# Designing a nanobody against a viral DUF5675 protein

The target is a DUF5675 domain-containing protein from a viral metagenome, possibly just one domain of it.

Target sequence: MNLVILNRYETSKFGTFSRLYTLSPNIFECFALELPWKGNQQNISCIPKDEYEVMFSYSPHFGRVYRVLNVPNRSNILIHSGNYGGDKSQGLISDTYGCILLGRKIGYLHNQKAILLSKFAISDFVKSLNEESFKLIINEVY

Starting nanobody, numbered sequentially rather than by an antibody scheme: QVQLVESGGGLVQAGGSLRLSCAASGSLFNIIAEGWYRQAPGKQRELVAAIINGETLEYADSVKGRFTLSRDNAKNTVYLQMNSLKPEDTAVYYCNVFLRTSYWGQGTQVTVSS

Backbone model:
């Protein structure tokens, strides 16, 4: 069985930043960005820390993506490209309604903390998993 | 700056047991995962068992119930107890410690005869 770890290490109005590690089938690592935790509320929160099954999929908008299955009270939670995961209620930019964004680097865009080189990170991530399903373990290591 | 020393491989008959050891030394802060991978001839390297963030045990489906991963914190040593061994378990077994990057042992051969 394929295995991916997402370790949330920082959360703020700019989002929830994680290190992501593929342990199987191939070794890979990058950064991830999610929304702040808002009690799993639809469209404004990251998803609960838990273990999830994740399947390869296609998005008309994003292309090759992964879909996180069986998230309580959520639908269409993807792993896809994007730069921002900020709290919109505080006027910050977000490219997600609860999905997980990947990037090669942490940095700043338009004076907002962001994840960078996102399309490259997604491409490398999908390749590292051979487009196969995996178990995702989301931890918090604050 | 992490060094891994593996031991415990060998030849065993089907149904037998082996215990692999991986002693780690060096800068061992913030271990993300530690455990064992294996690679049979002509196959891809696969995860066998891991301890994630020092807490969560994960096993490959093919070894669940037969293999047990454990850690001796005083010795910084990870053990893989392999019971009810099958010929399909024949492989080179690699210790892995995952910090900000992967550190690997040199591998130890496990051969299970039928």
């Amino acid at each position: 069985m394929n295995l991916v770890i997402l370790n949330r290490y920082e959360t703020s109005k700019f989002g929830t930043f994680s290190r992501l590690y593929t342990l199987s089938p191939n070794i890979f690592e990058c950064f991830a960005l999610e929304l702040p935790w808002k009690g799993n509320q639809q469209n404004i929160s990251c998803i609960p820390k838990d273990e999830y099954e994740v399947m390869f999929s296609y998005s008309p908008h994003f292309g090759r993506v992964y879909r996180v299955l069986n998230v309580p009270n959520r639908s269409n939670i993807l792993i896809h490209s994007g730069n921002y995961g900020g709290d919109k209620s505080q006027g910050l930019i977000s490219d997600t309604y609860g999905c997980i964004l990947l990037g090669r680097k942490i940095g700043y865009l338009h004076n907002q903390k962001a994840i960078l080189l996102s399309k490259f990170a997604i491409s490398d991530f999908v390749k590292s998993l051979n487009e196969e399903s995996f178990k995702l373990i989301i931890n918090e290591v604050y | 700056q992490v060094q891994l020393v593996e031991s415990g491989g060998g030849l065993v008959q089907a149904g037998g047991s082996l215990r692999l050891s991986c002693a780690a030394s060096g800068s061992l802060f913030n271990i993300i995962a530690e455990g064992w991978y294996r690679q049979a001839p002509g196959k891809q390297r696969e995860l066998v068992a891991a301890i994630i963030n020092g807490e969560t045990l994960e096993y490959a489906d093919s070894v669940k119930g037969r293999f047990t991963l454990s850690r001796d914190n005083a010795k910084n040593t990870v053990y893989l107890q392999m019971n009810s061994l099958k010929p399909e378990d024949t492989a080179v077994y690699y210790c892995n410690v995952f910090l900000r990057t992967s550190y690997w042992g040199q591998g130890t051969q496990v051969t299970v005869s039928s």

Every structure and outcome here comes from a prediction model, and nothing was measured in a lab.

## Arg100 to Phe

What happens when the nanobody's Arg100, in CDR3, becomes phenylalanine? The arginine only grazes the target's Glu29.

Predicted affinity is higher, and this variant becomes the parent, the design that the next mutations build on. Phe100 packs against the target's Tyr9, Arg19 and Phe31, while its backbone hydrogen-bonds to Arg19 and Tyr21. A neutral ring probably suits this aromatic patch better than a positive charge beside Arg19 would.

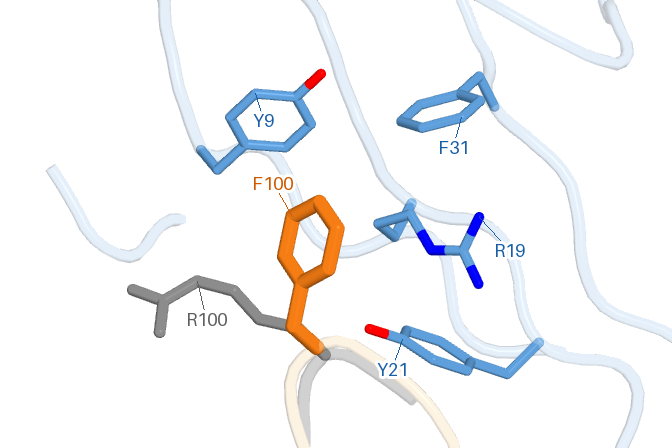
Arg100 to Phe near Tyr9, Arg19, Tyr21 and Phe31, with the old side chain in gray, the new one in orange and target residues in blue. Each close-up shows one of several predicted models, with close polar atoms joined by dashes; some don't hold up in repeat predictions, and the text doesn't count them.

## Ser102 to Asp

How does aspartate fare at CDR3 position 102? Ser102 hydrogen-bonds to the target's Glu29 through both its side chain and its backbone.

The variant is far less likely to bind, by the model, and is dropped. It has no reliable docking arrangement. Aspartate replaces a hydrogen-bond donor with a negative charge, which Glu29 probably repels.

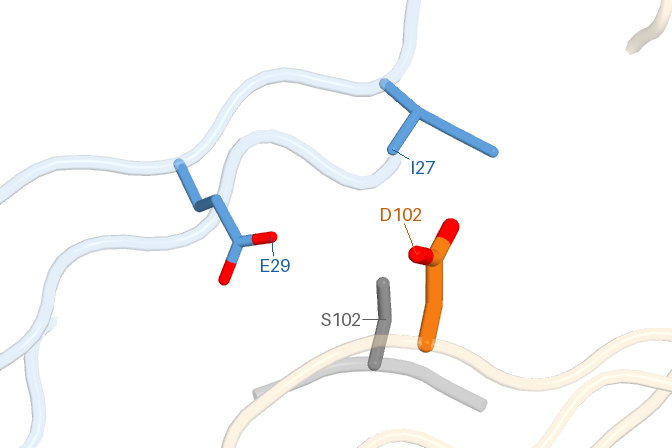
Ser102 to Asp, with the target's Ile27 and Glu29.

## Glu58 to Val

What does valine do in place of CDR2's Glu58? The glutamate rests on the target's Leu3 and forms a salt bridge with Lys135.

The modelled interaction gets stronger, so Val58 joins the parent. The salt bridge is gone and valine only brushes Leu3, but the nanobody's Ile52 now packs against that leucine. A small nonpolar residue may let CDR2 settle onto this hydrophobic surface.

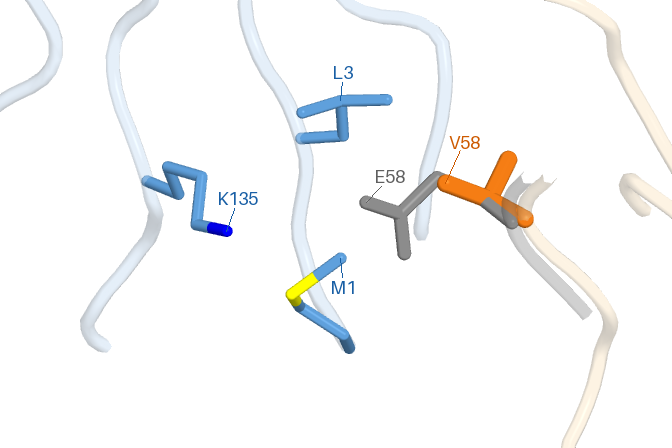
Glu58 to Val, with the target's Met1, Leu3 and Lys135.

## Ser102 to Asp alongside Val58

Does having Val58 change the response to Asp102? In this parent, Ser102 still hydrogen-bonds to the target's Glu29.

The mutation is predicted to be harmful, and serine stays. The nanobody shifts, leaving Asp102 in faint contact with the target's Ile27, and its Ile32 lets go of Ile5 and Asn7. The move may be a way of keeping the two acids apart.

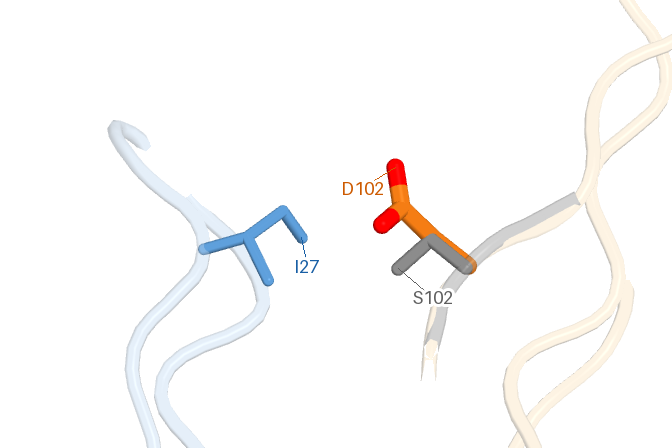
Ser102 to Asp, with the target's Ile27 and the parent overlaid on the variant's pose.

## Phe100 to Leu

How does leucine compare with Phe100? The ring lies against the target's Tyr9, Arg19 and Phe31, with backbone hydrogen bonds to Arg19 and Tyr21.

Predicted affinity is much lower, and the parent is unchanged. Leu100 contacts the target's Val141 instead, and the backbone bonds from nanobody positions 99 and 100 disappear. In this parent, leucine apparently fails to hold CDR3 against the target's strand.

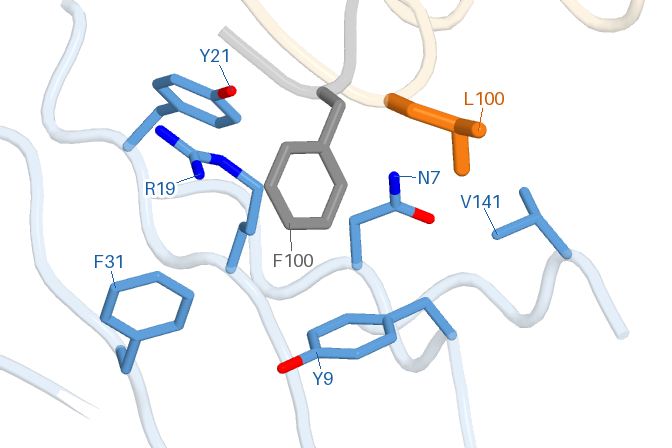
Phe100 to Leu, with the target's Tyr9, Arg19, Tyr21, Phe31 and Val141.

## Phe100 to Ile

And what about isoleucine, in place of the same ring on the target's Tyr9, Arg19 and Phe31?

The modelled interaction gets far weaker, so Phe100 remains. Ile100 only skims the target's Glu29, and the nanobody's Ser102 loses its hydrogen bond there. A side chain that branches next to the backbone may fit poorly where a flat ring lay.

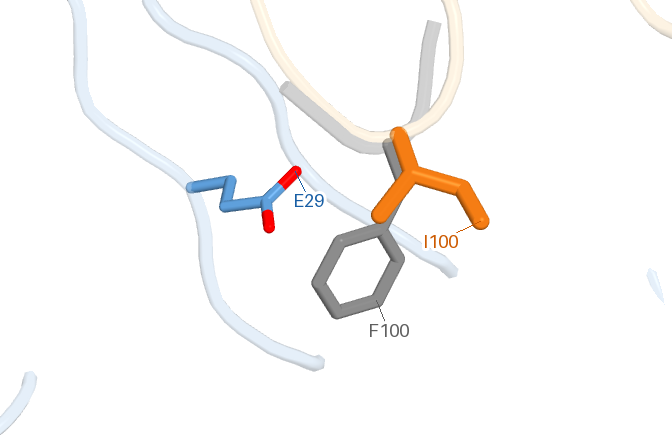
Phe100 to Ile, with the target's Glu29 and the parent overlaid on the variant's pose.

## Ile32 to Ala and Phe98 to Tyr

What follows from shrinking Ile32 in CDR1 while adding a hydroxyl to Phe98 in CDR3? Ile32 touches the target's Ile5, Asn7 and Tyr21, and Phe98 sits against Tyr21 and Leu23.

Together they are predicted to be helpful, and both carry forward. Ala32 keeps only the Asn7 contact, and Tyr98 has the same partners as before. The nanobody's Asn30 and Asn53 gain packing on the target's Val141 and Asn139, respectively. Less bulk may let the loops sit closer, but neither mutation can be credited alone.

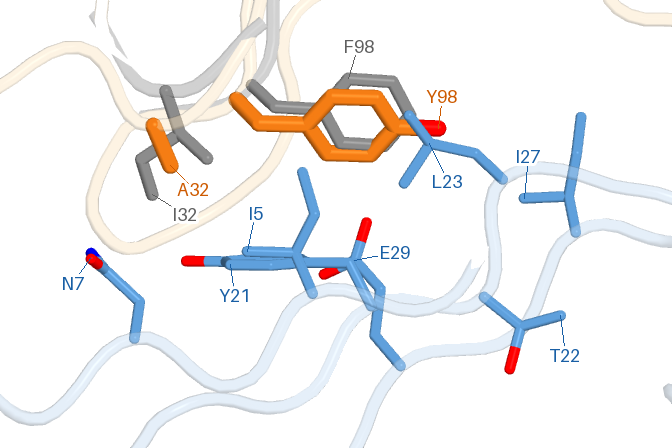
Ile32 to Ala and Phe98 to Tyr, with target residues including Ile5, Asn7, Tyr21 and Leu23.

## Ser102 to Asp alongside Ala32 and Tyr98

How does this new parent take Asp102? Its serine retains the hydrogen bond to the target's Glu29.

Predicted affinity is far lower, and the variant is set aside. The model cannot place the nanobody with confidence, again consistent with repulsion from Glu29.

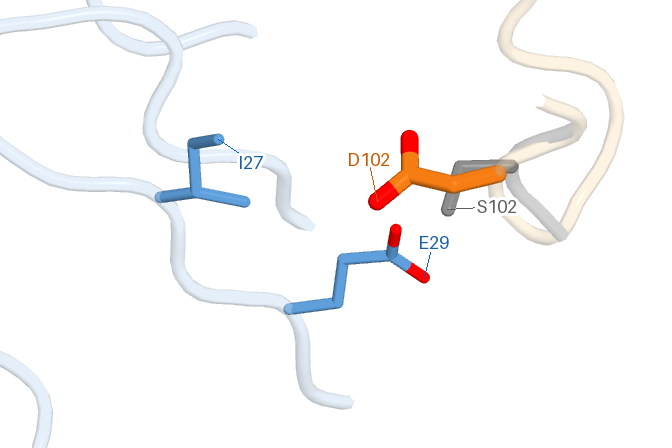
Ser102 to Asp, overlaid on the parent's pose, with the target's Ile27 and Glu29.

## Phe100 to Arg

What if position 100 returns to arginine now that other residues have changed? Phe100 still covers the target's Tyr9, Arg19 and Phe31.

By the model, the reversion is much less likely to bind, and it is not kept. Arg100 finds no lasting partner, and the nanobody moves so that its Ile52 meets the target's Tyr21 and Leu23. The ring seems to help fix the whole orientation.

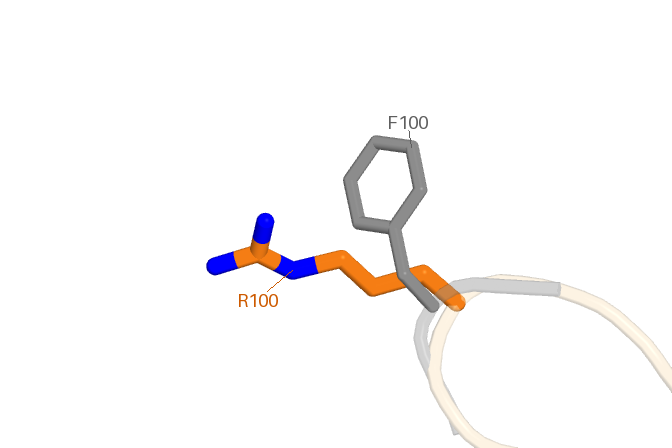
Phe100 to Arg, with the parent overlaid on the variant's pose and no target residue close enough to draw.

## Ala32 to Ile and Ser102 to Asp

How does restoring Ile32 combine with Asp102? Ala32 touches the target's Asn7, and Ser102 bonds to Glu29.

The pair is predicted to be very harmful and is discarded. In a shifted pose, Ile32 lies on the target's Tyr21, Asp102 grazes Ile27, and framework Tyr37 loses its packing on Leu23 and Ile27. Asp102 alone is similarly damaging, so this says little about Ile32.

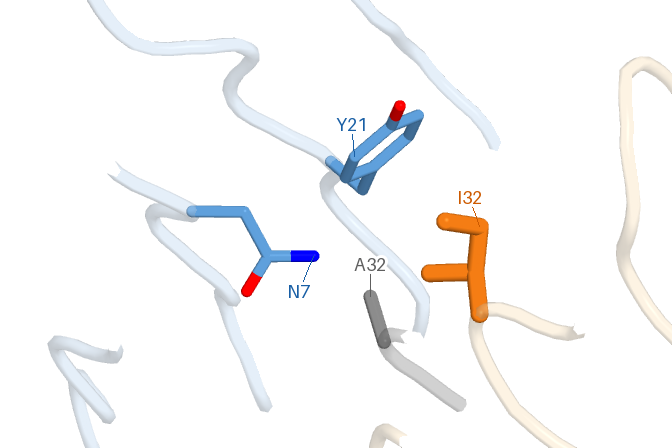
Ala32 to Ile, with the target's Asn7 and Tyr21.

## Phe100 to Arg and Ser102 to Asp

What do opposite charges do when introduced together in CDR3? They replace the ring on the target's Tyr9, Arg19 and Phe31 and the serine bonded to Glu29.

The modelled interaction is much weaker, and the parent stands. No dependable pose emerges. The charges cancel on paper, but each would probably face a like charge on the target.

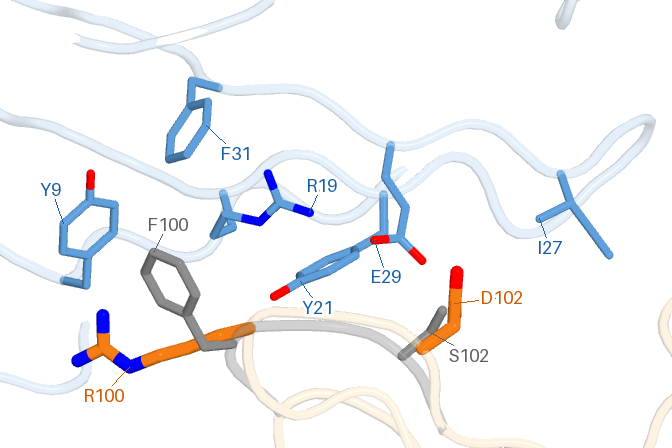
Phe100 to Arg and Ser102 to Asp, overlaid on the parent's pose, with target residues including Tyr9, Arg19, Glu29 and Phe31.

## Glu55 to Lys and Ser102 to Asp

How does a charge reversal in CDR2 pair with Asp102? Glu55 has no consistent target contact, whereas Ser102 bonds to the target's Glu29.

This variant has far lower predicted affinity and goes no further. Its placement on the target is uncertain. Asp102 could explain that by itself, leaving the effect of Lys55 unknown.

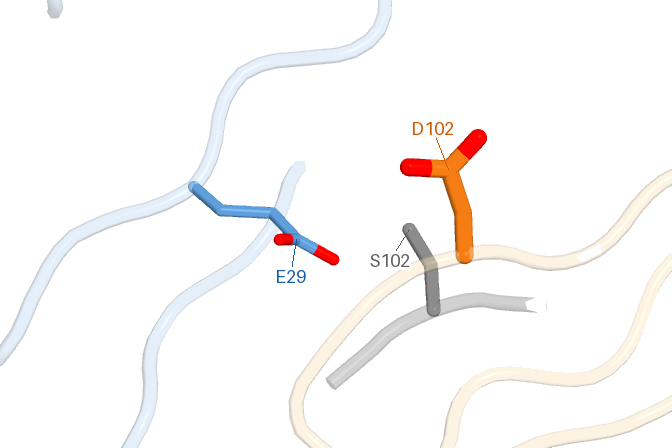
Ser102 to Asp, with the target's Glu29.

## Ile52 to Met

What is the effect of a longer, more flexible side chain at CDR2 position 52? Ile52 nestles against the target's Leu3, Ile5 and Ile137.

Methionine is predicted to be very harmful, so isoleucine stays. With no trustworthy pose, contacts cannot explain the result. Both residues are hydrophobic, which suggests that isoleucine's compact, branched shape matters.

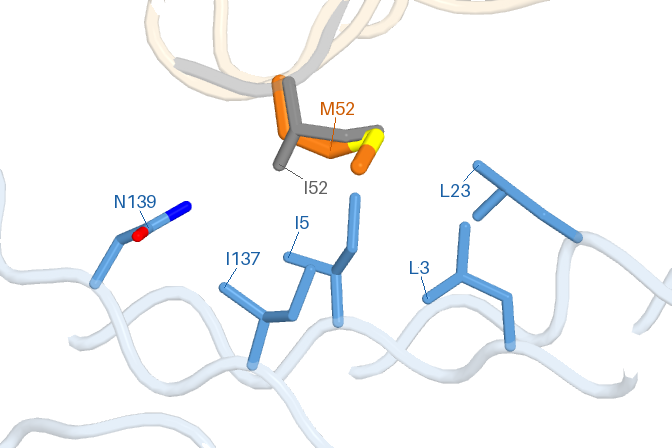
Ile52 to Met, overlaid on the parent's pose, with target residues including Leu3, Ile5 and Ile137.

## Phe100 to Leu alongside Ala32 and Tyr98

How does Leu100 behave in the current parent? It again replaces the ring on the target's Tyr9, Arg19 and Phe31.

This time it is predicted to be harmless, though with no gain the parent keeps phenylalanine. Leu100 packs on Tyr9 and preserves the backbone bonds to Arg19 and Tyr21, and the nanobody's Thr101 adds a backbone bond to Tyr21. Leucine seems acceptable when the rest of the interface keeps CDR3 in place.

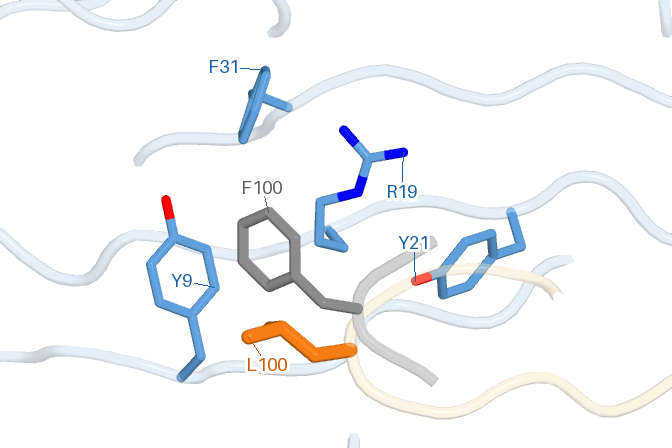
Phe100 to Leu, with the target's Tyr9, Arg19, Tyr21 and Phe31.

## Thr56 to Lys and Ser102 to Asp

What happens with lysine at CDR2 position 56 plus Asp102? Thr56 lightly touches the target's Glu51, and Ser102 bonds to Glu29.

The model makes binding far less likely, and neither mutation is kept. Lys56 forms a salt bridge with Glu51 and packs on Ile137, while Asp102 bonds to the target's Ser24. Framework Tyr37 and Arg45 lose packing on Leu23 and Ile27, respectively. The new salt bridge apparently cannot offset the cost of Asp102.

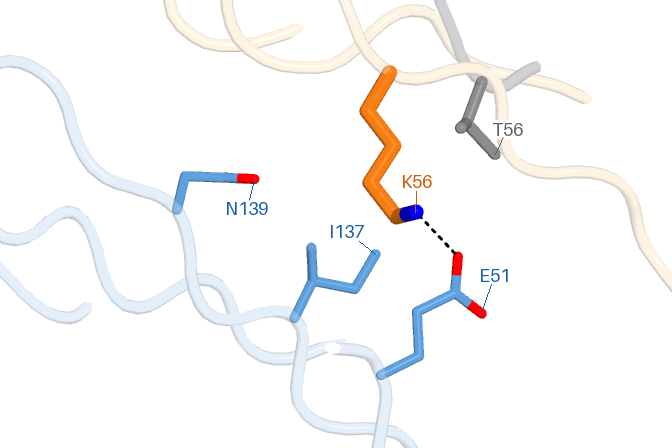
Thr56 to Lys, with the target's Glu51, Ile137 and Asn139.

## Phe100 to Ala

What does trimming Phe100 to a methyl group do? This removes the ring that meets the target's Tyr9, Arg19 and Phe31.

Predicted affinity is lower, and phenylalanine is retained. Ala100 keeps the backbone bonds to Arg19 and Tyr21 but has none of the packing, suggesting that the side chain contributes in its own right.

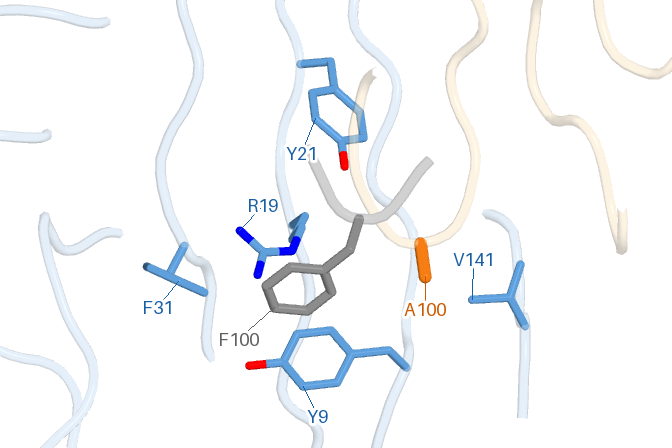
Phe100 to Ala, with target residues including Tyr9, Arg19, Tyr21 and Phe31.

## Thr56 to Lys and Phe100 to Arg

How does the nanobody respond to two added positive charges? Thr56 just reaches the target's Glu51, and Phe100 rests on Tyr9, Arg19 and Phe31.

The modelled interaction gets much weaker, leaving the parent in place. Lys56 again pairs with Glu51, but Arg100 sits near the target's Arg19, where repulsion is likely. Lys56 is never tested alone, so its own effect remains open.

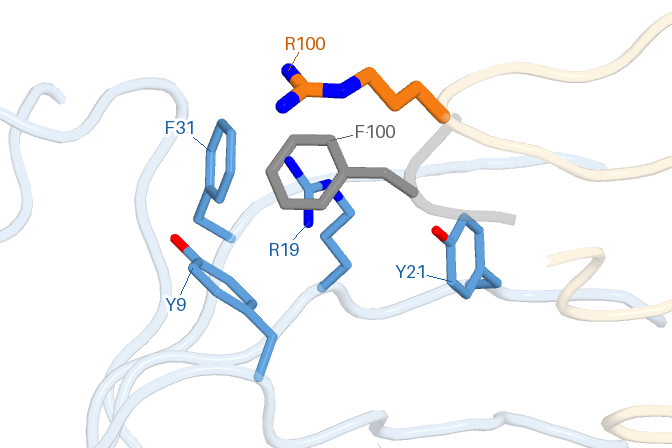
Phe100 to Arg, with the target's Tyr9, Arg19, Tyr21 and Phe31.

## Tyr98 to Leu

What changes when CDR3's Tyr98 becomes leucine? The tyrosine packs against the target's Tyr21 and Leu23.

The mutation is predicted to be very harmful, and Tyr98 stays. Leu98 reaches only Tyr21, and backbone bonds from the nanobody's Leu99 to Tyr21 and Phe100 to Arg19 are lost. A broad ring here probably braces the neighboring CDR3 backbone.

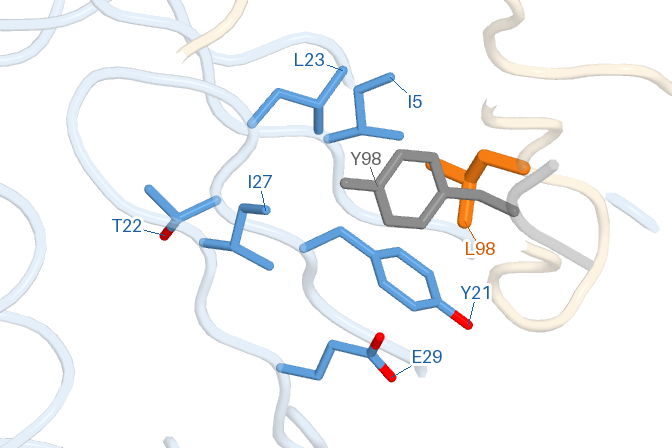
Tyr98 to Leu, with target residues including Tyr21, Leu23 and Ile27.

## What this target wants from a binder

The best design carries Ile32 to Ala, Glu58 to Val, Phe98 to Tyr and Arg100 to Phe. Its predicted affinity is far higher than the starting nanobody's, and the model is confident in its interface.

Final sequence: QVQLVESGGGLVQAGGSLRLSCAASGSLFNIAAEGWYRQAPGKQRELVAAIINGETLVYADSVKGRFTLSRDNAKNTVYLQMNSLKPEDTAVYYCNVYLFTSYWGQGTQVTVSS

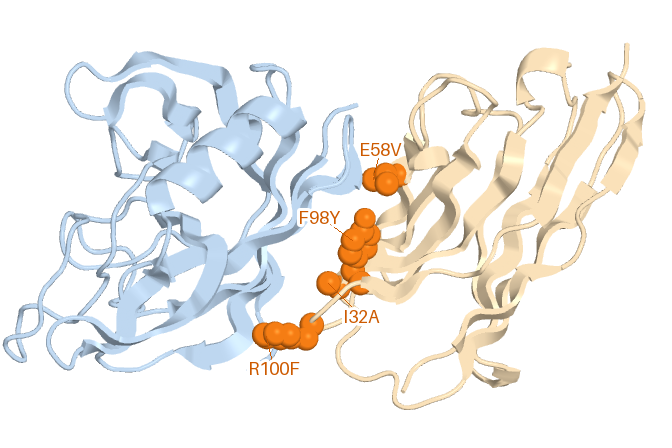
The final complex, with the target in pale blue, the nanobody in pale orange and the mutated side chains as orange spheres.

The predictions favor a CDR3 whose backbone, at positions 99 and 100, hydrogen-bonds to the target strand carrying Arg19 and Tyr21. They favor an aromatic residue at 98, against the target's Tyr21 and Leu23, and phenylalanine at 100, against Tyr9, Arg19 and Phe31. Leucine at 100 is tolerated only in the later parent. Position 102 suits a small neutral donor such as serine, facing the target's Glu29.

In CDR2, the model prefers compact hydrophobic residues: Ile52 on the target's Leu3, Ile5 and Ile137, and Val58 on Met1 and Leu3. CDR1's Ala32, beside the target's Asn7, is favored together with Tyr98. Framework residues Tyr37, Arg45, Leu47 and Trp104 cover the target's Leu23, Ser24 and Ile27, though none was varied.

The predictions argue against aspartate at 102, arginine, isoleucine or alanine at 100, leucine at 98 and methionine at 52. On this target they reward well-fitted nonpolar packing and backbone hydrogen bonds, even at the cost of a salt bridge.